Mutations in a nanobody designed against a RelE/ParE family toxin

The target is a type II toxin-antitoxin system RelE/ParE family toxin, or a domain of it: MDGGRYSIEIEPEVRLWLENIPAHHYKQVERIADLLAEQPTTLDEPHSRHLGGKLRELRFRLGDAHQRITYWLAPGRRVVLLTVFRKTRMREQAEVDRAHAAQRWCEAEHEAAAGHDLYSRDLKENR

The starting nanobody is: QVQLQESGGGLVQPGGSLRLSCAASGTSVRNAPLGWYRQAPGKERELVASIRPRDRTFYAESVEGRFTISRDNVKNTLYLQMNSLKPEDTAMYYCRDEVFQSWGQGTQVTVSS

Predicted starting complex, target first:
């Protein structure tokens, strides 16, 4: 159980979203995030897709909504959840662009700060 | 229910300025991830600017240095200050709450001689 699992860190956007969805949907997202944490480098379609550069997206359903959470695999065996959006029939380029910006900010903050200015999802944040 | 209402669009000459407003209800703009998008006729909607928690901003390359996104927590309103406007900035402009993925109805900006 030890060497393969990554820690999950959650950017404020995704945390705010998680705090505002129904409890049963939260449990579904938690299960999917756990799957990603256990299989971070090998998770692939239909659950994950590369979006270019260091950016990936986690794909799942919540009821009738096709949900996406963008993420990247950060140094130190960390999965960082960056943005969240619902897939619609419209083109998603704006969401991809926004997620790339979020990833660049996230990476730059680690270079500028002493390491831990991003949130990690844990029991305290989920109370 | 999140509701967003844009205003401040209009007709302006090249080089002019406009400030768009997006009044929010049913949610707070404080620390919310919010964005401005635009769609010109026959084109796909594109991100113009976004503001995220801790006031992290992003601007599309085409507007960098000319547009500024901001929010007023007292008025619960998101703004887009648009300076040095060009004809290619002509579009319907929309604000959006990224968490709830709610859109406003849009406000038209037309930059023409």
């Amino acid at each position: 159980m030890d060497g393969g699992r990554y820690s999950i860190e959650i950017e404020p956007e995704v945390r705010l979203w998680l705090e505002n969805i129904p409890a049963h949907h939260y449990k579904q997202v938690e299960r999917i995030a756990d799957l990603l944490a256990e299989q971070p480098t090998t998770l692939d379609e239909p659950h994950s897709r590369h979006l270019g550069g260091k950016l990936r997206e986690l794909r799942f359903r919540l009821g009738d909504a096709h949900q996406r959470i963008t993420y990247w695999l950060a140094p130190g065996r960390r999965v960082v959840l960056l943005t969240v959006f619902r897939k619609t029939r419209m083109r998603e380029q704006a969401e991809v662009d926004r997620a790339h910006a979020a990833q660049r900010w996230c990476e730059a903050e680690h270079e500028a700060a002493a390491g831990h200015d991003l949130y990690s999802r844990d029991l305290k944040e989920n109370r | 229910q999140v509701q967003l209402q844009e205003s401040g669009g209009g007709l302006v000459q090249p080089g002019g300025s406009l400030r768009l407003s997006c009044a929010a209800s049913g949610t707070s703009v404080r620390n919310a991830p919010l964005g401005w998008y635009r769609q010109a006729p026959g084109k796909e909607r594109e991100l113009v600017a976004s503001i995220r928690p801790r006031d992290r901003t992003f601007y599309a390359e085409s507007v960098e240095g000319r547009f500024t996104i901001s929010r007023d927590n007292v008025k619960n309103t998101l703004y887009l200050q648009m300076n040095s406007l060009k004809p290619e900035d002509t579009a319907m402009y929309y604000c959006r709450d990224e968490v709830f993925q709610s859109w406003g109805q849009g406000t038209q900006v037309t930059v023409s001689s």

All structures and outcomes here are computed, with no laboratory measurement. Numbering is sequential along each chain and follows no antibody scheme. Each trial is compared with the parent sequence, the best design so far.

The site is largely helical. The nanobody's CDR1 and CDR2 meet target E11, P12 and E13, and CDR2 also reaches target A101, W105 and E109. CDR3 contacts target L16, W17 and N20, the charged residues E95 and R98, and the strand residues F85 and R86. The framework lies against target M90, R91, A94 and R98.

Trial 1. P to N at position 33 in CDR1 is predicted to be deleterious. Binder P33 packs against target E13, whereas the variant cannot be placed reliably. A flexible, polar asparagine may lose both that fit and the rigidity of proline.

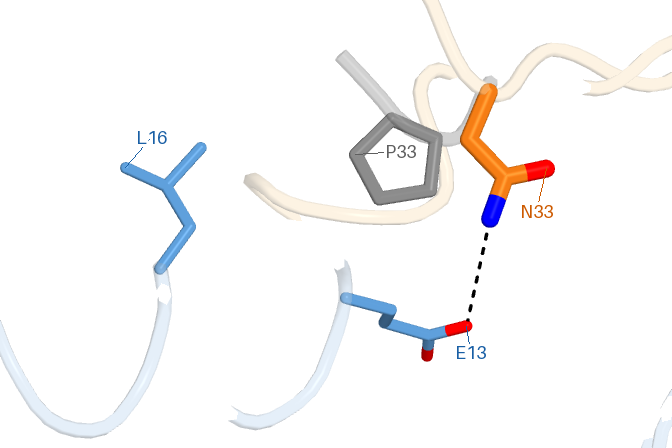
P to N at position 33 beside target E13 and L16, with the old side chain gray, the new one orange and target residues blue. Only one of the repeated predictions is pictured each time, with dashes for its possible hydrogen bonds; the text follows the consensus of the predictions, so the two can differ.

Trial 2. With R to I at position 54 and F to R at position 58, both in CDR2, computed binding goes down sharply. No dependable pose remains. Binder R54 forms a salt bridge with target E109, which isoleucine cannot do, and F58 covers target A101, a nonpolar patch ill suited to arginine. Either change could be responsible.

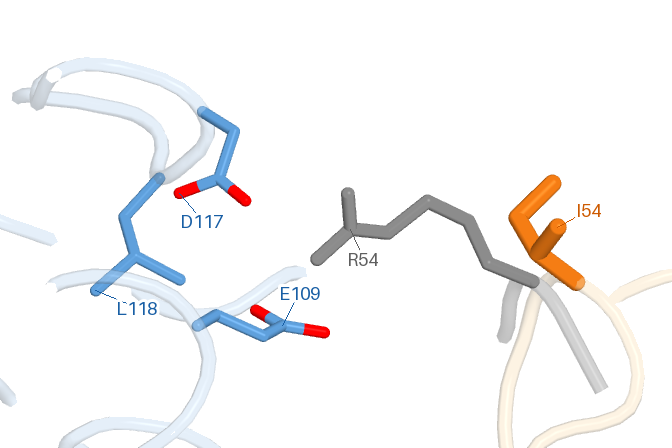
R to I at position 54, overlaid on the parent's pose, with target E109, D117 and L118.

Trial 3. R to N at both positions 54 and 56 in CDR2 is predicted to be neutral, and the parent sequence stays. Both salt bridges to target E109 disappear, as does the contact of binder R45 with target M90. Binder N54 has no stable partner, but N56 still lies on target W105 and hydrogen bonds to E109. The two bridges appear dispensable here.

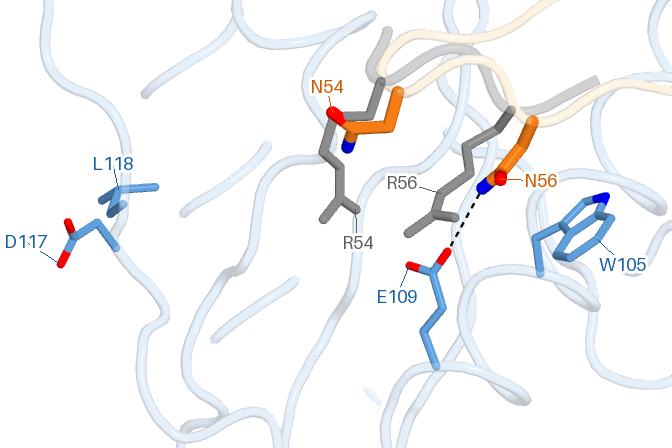
R to N at positions 54 and 56, with target W105 and E109.

Trial 4. V to G at position 99 in CDR3 is expected to hurt. Binder V99 rests on target L16 and W17, and the variant's placement is uncertain. Glycine probably leaves this hydrophobic patch uncovered and loosens the loop.

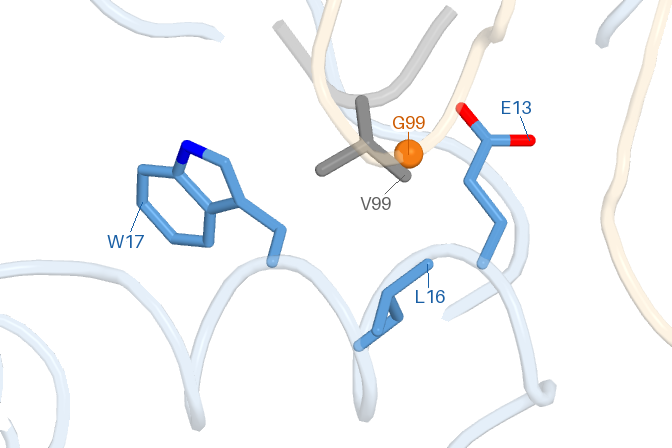
V to G at position 99, with target E13, L16 and W17.

Trial 5. R to D at position 56 leaves computed binding about unchanged and is not carried forward. The aspartate gives up the arginine's contacts with target E109 but still touches target W105. In this background, that packing may matter more than charge.

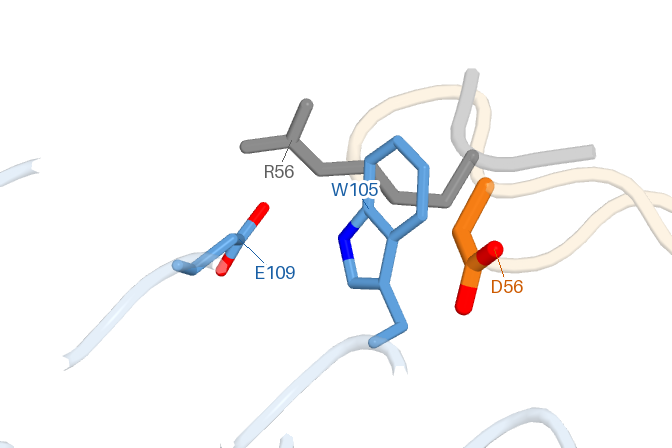
R to D at position 56, with target W105 and E109.

Trial 6. The combination of R to L at position 54 and F to Y at position 58 underperforms in silico. Leucine cannot form the salt bridge to target E109, and tyrosine adds a hydroxyl to the ring on target A101. Losing the bridge is tolerated in trial 3, and with no trustworthy pose the contacts leave this result unexplained.

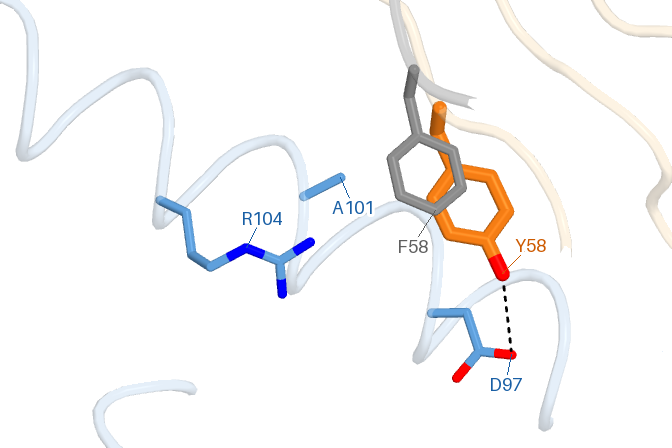
F to Y at position 58, with target D97, A101 and R104.

Trial 7. F to Y at position 58 with E to F at position 98 in CDR3 is computed to be favorable, and the variant becomes the parent sequence. Binder Y58 keeps the contact with target A101. Binder E98 pairs with target R98 but sits near the like-charged target E95, whereas F98 packs against target E13 and R98. Relieved repulsion and added packing plausibly help, although neither mutation is tested alone. In CDR2, R52 shifts from target A102 to W105, R56 stops packing on target E109, and T57 loses its backbone hydrogen bond to target W105.

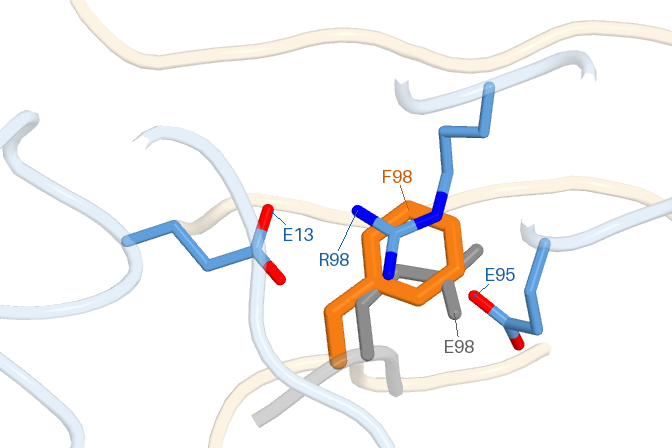
E to F at position 98, with target E13, E95 and R98.

Trial 8. N to W at position 31 in CDR1 with R to N at position 54 is predicted to be strongly deleterious. The complex is no longer well defined. In the parent, binder N31 only grazes target L16, and R54 now has no stable partner. Since N54 is tolerated in trial 3, crowding by tryptophan is the likelier cause.

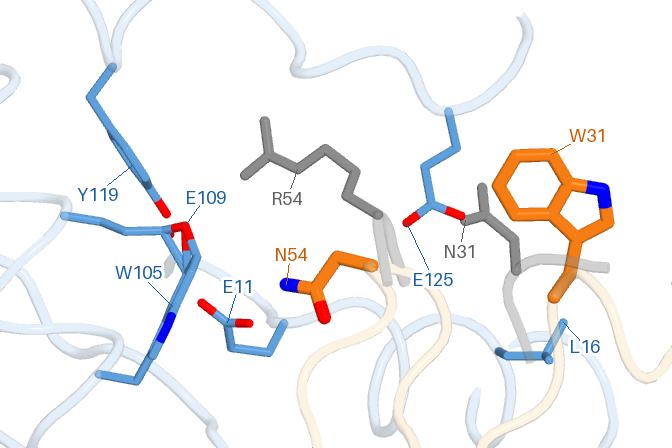
N to W at position 31 and R to N at position 54, with target E11, L16, W105 and E109.

Trial 9. For Q to F at position 101 in CDR3, computed binding goes down steeply. Binder Q101 lies against target F85 and hydrogen bonds to the backbone of target R86. Phenylalanine cannot make that bond and may be too bulky, which could explain why the variant finds no settled position.

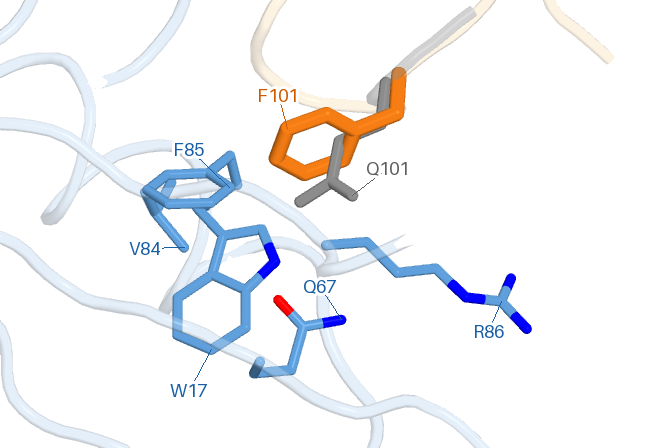
Q to F at position 101, overlaid on the parent's pose, with target Q67, F85 and R86.

Trial 10. The pair R to Y at position 54 and F to Y at position 98 outperforms in silico and gives the new parent sequence. Binder Y54, like the arginine, makes no lasting contact, and Y98 retains the packing on target E13 and R98. Binder Q101 loses its bond to the target R86 backbone. A hydroxyl may suit the charged surroundings of position 98, but the contacts neither explain the gain nor assign it to one mutation.

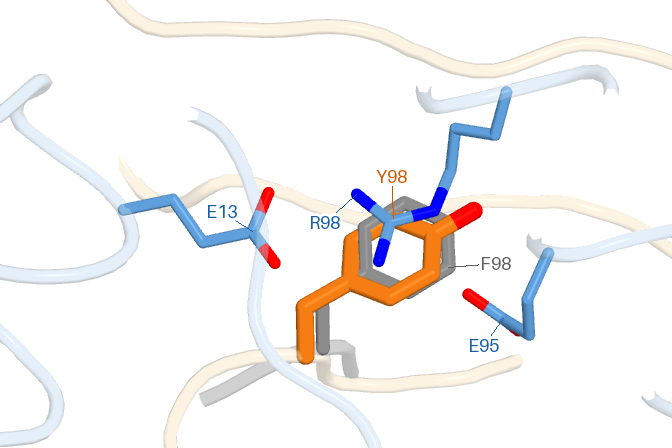
F to Y at position 98, with target E13, E95 and R98.

Trial 11. Q to L at position 101 is computed to be highly unfavorable. In this parent, binder Q101 hydrogen bonds to target Q67. Leucine is similar in size but lacks the amide, and the pose becomes unreliable, suggesting that polarity matters here.

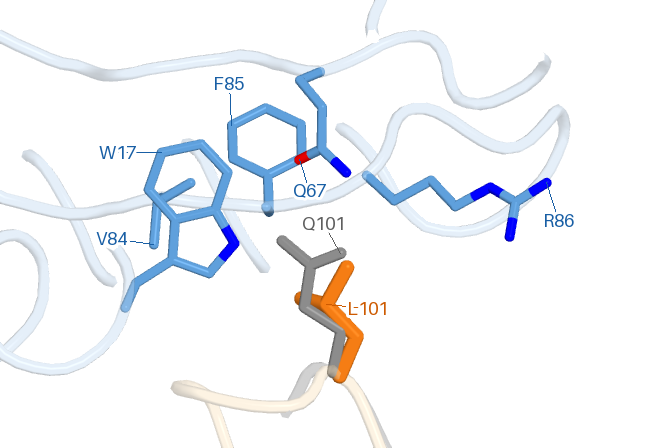
Q to L at position 101, overlaid on the parent's pose, with target Q67, F85 and R86.

Trial 12. F to Y at position 100 in CDR3 is expected to hurt. The tyrosine keeps the ring's packing on target N20 and adds a hydrogen bond to it. The contacts do not account for the decline, though the hydroxyl may cost more to desolvate than its bond returns.

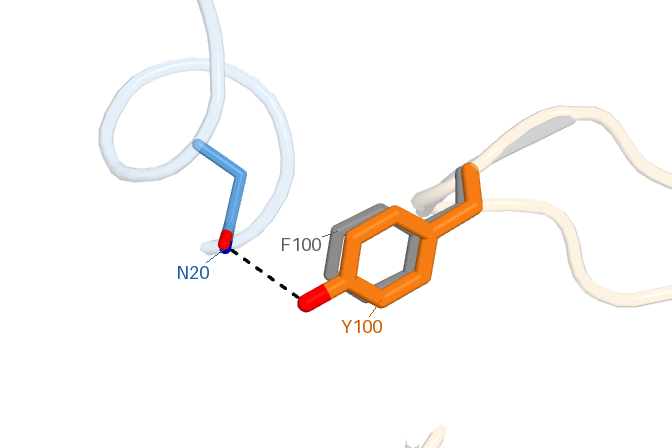
F to Y at position 100, with target N20.

Trial 13. R to S at position 56 with Q to L at position 101 underperforms badly in silico. No convincing pose is found. Serine gives up the arginine's reach to target W105 and E109, and leucine cannot bond to target Q67. The leucine alone causes a large drop in trial 11, so little can be inferred about the serine.

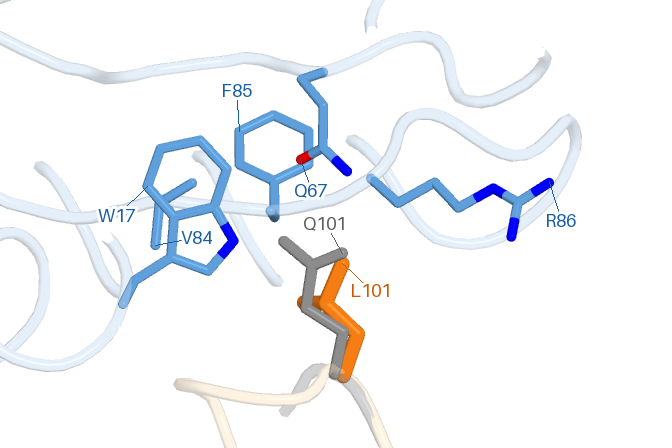
Q to L at position 101, overlaid on the parent's pose, with target Q67, F85 and R86.

Trial 14. With P to V at position 33 and R to K at position 52 in CDR2, computed binding goes down markedly. Binder P33 contacts target E13, while R52 pairs with target E11 and lies against target A102 and W105. Lysine keeps the charge but loses the flat guanidinium group. The variant has no clear placement, and the loss of proline, already costly in trial 1, may contribute.

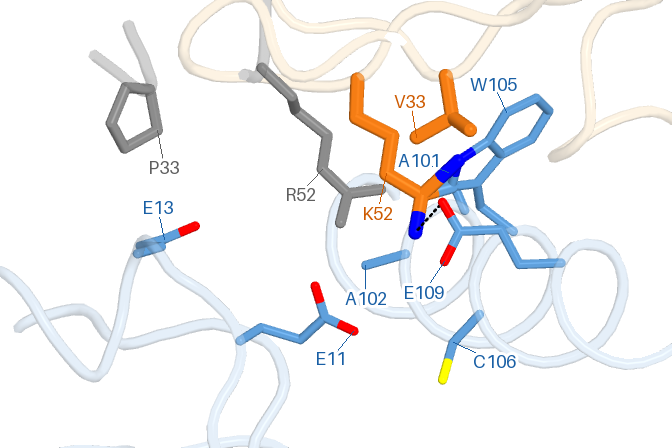
P to V at position 33 and R to K at position 52, with target E11, E13, A102 and W105.

Trial 15. F to I at position 100 with Q to Y at position 101 is expected to hurt considerably. The mutations remove the ring on target N20 and the amide bonded to target Q67, and the pose is left in doubt. Their effects cannot be separated, but the result fits the earlier replacements of binder Q101.

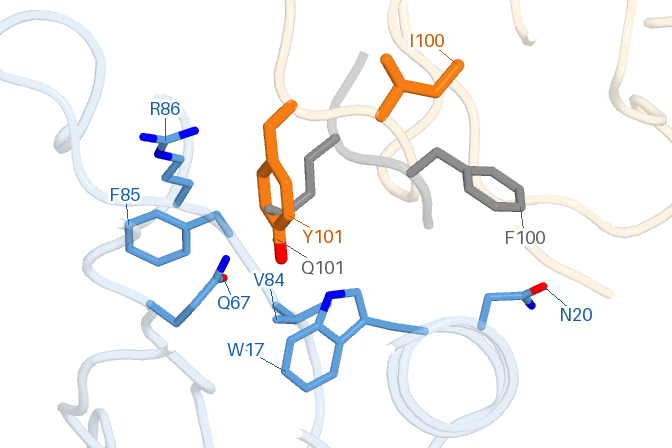
F to I at position 100 and Q to Y at position 101, overlaid on the parent's pose, with target N20, Q67 and F85.

Trial 16. Y to D at position 98 with F to D at position 100 is predicted to be severely deleterious. The variant cannot be positioned with confidence. It loses the rings that cover target E13, R98 and N20, and the added negative charge is probably repelled by target E13 and E95.

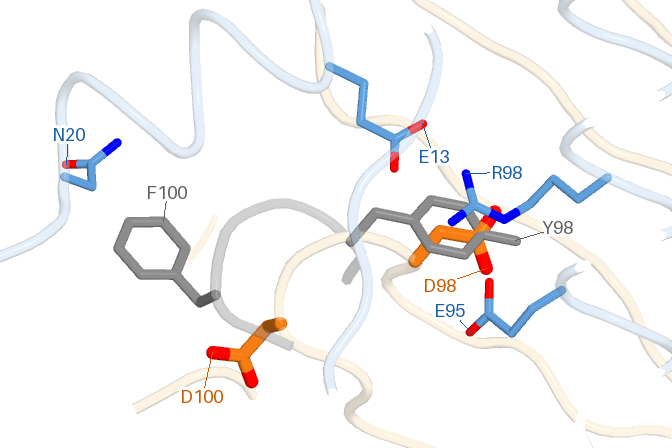
Y to D at position 98 and F to D at position 100, with target E13, N20, E95 and R98.

Trial 17. R to Y at position 52 is predicted to be strongly beneficial, and the variant becomes the parent sequence. Binder R52 pairs with target E11 and packs on target A102 and W105, whereas Y52 instead hydrogen bonds to target R98. The gain belongs to this one mutation, perhaps because a neutral ring can approach that arginine without repulsion.

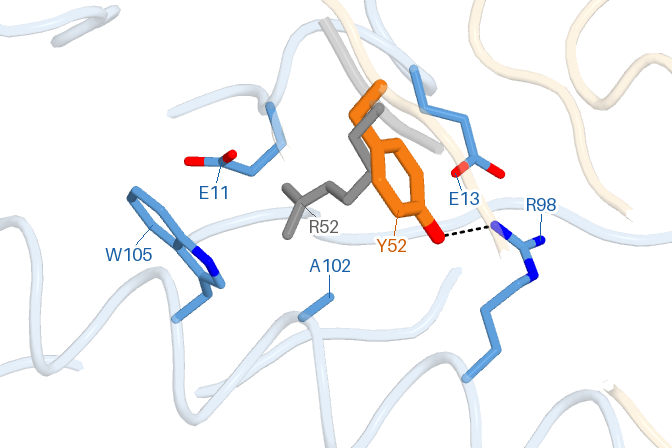
R to Y at position 52, with target E11, R98, A102 and W105.

Trial 18. R to D at position 56 is computed to be unfavorable. Binder R56 now forms salt bridges with both target E11 and E109. Aspartate keeps the contact with target W105 but loses both bridges and places like charge near E109. The same mutation is neutral in trial 5, so the arginine may matter more once binder R52 no longer pairs with E11.

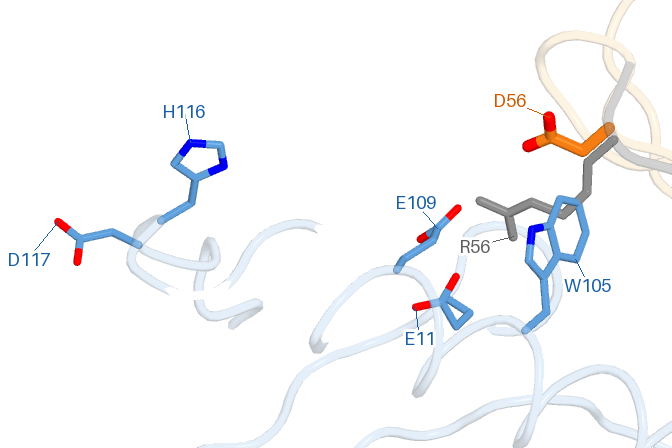
R to D at position 56, with target E11, W105 and E109.

The best design overall comes from trial 17: QVQLQESGGGLVQPGGSLRLSCAASGTSVRNAPLGWYRQAPGKERELVASIYPYDRTYYAESVEGRFTISRDNVKNTLYLQMNSLKPEDTAMYYCRDYVFQSWGQGTQVTVSS

It carries tyrosine at positions 52, 54, 58 and 98. It far outperforms the starting nanobody in silico, and its interface is predicted with confidence.

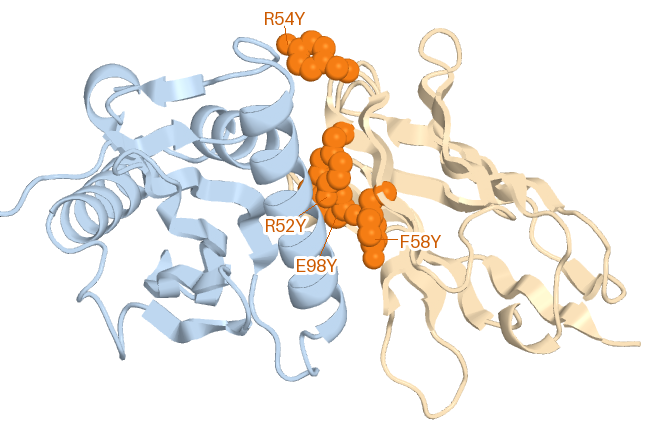
The final complex, with the target pale blue, the binder pale orange and side chains that differ from the start as orange spheres.

The predictions favor neutral aromatic side chains around target R98: binder Y52 hydrogen bonds to it, and binder Y98 packs against it and target E13. In the framework, Y37 bonds to target E95 and R98, and L47 adds packing on R98. Binder Y58 covers target A101, while R96 pairs with target E95, although the framework and R96 are never varied. Position 54 makes no stable contact, so its preference remains unclear.

The predictions also favor proline at binder position 33 against target E13 and L16, valine at 99 against target L16 and N20, phenylalanine at 100 on target N20, and glutamine at 101 bonded to target Q67. With Y52 present, arginine at 56 suits target E11, W105 and E109. They disfavor hydrophobic or aromatic replacements at 101, glycine at 99, tyrosine at 100, loss of P33 and, less certainly, bulk at 31. Aspartate is best avoided at 56 in the final background and as a pair at 98 and 100.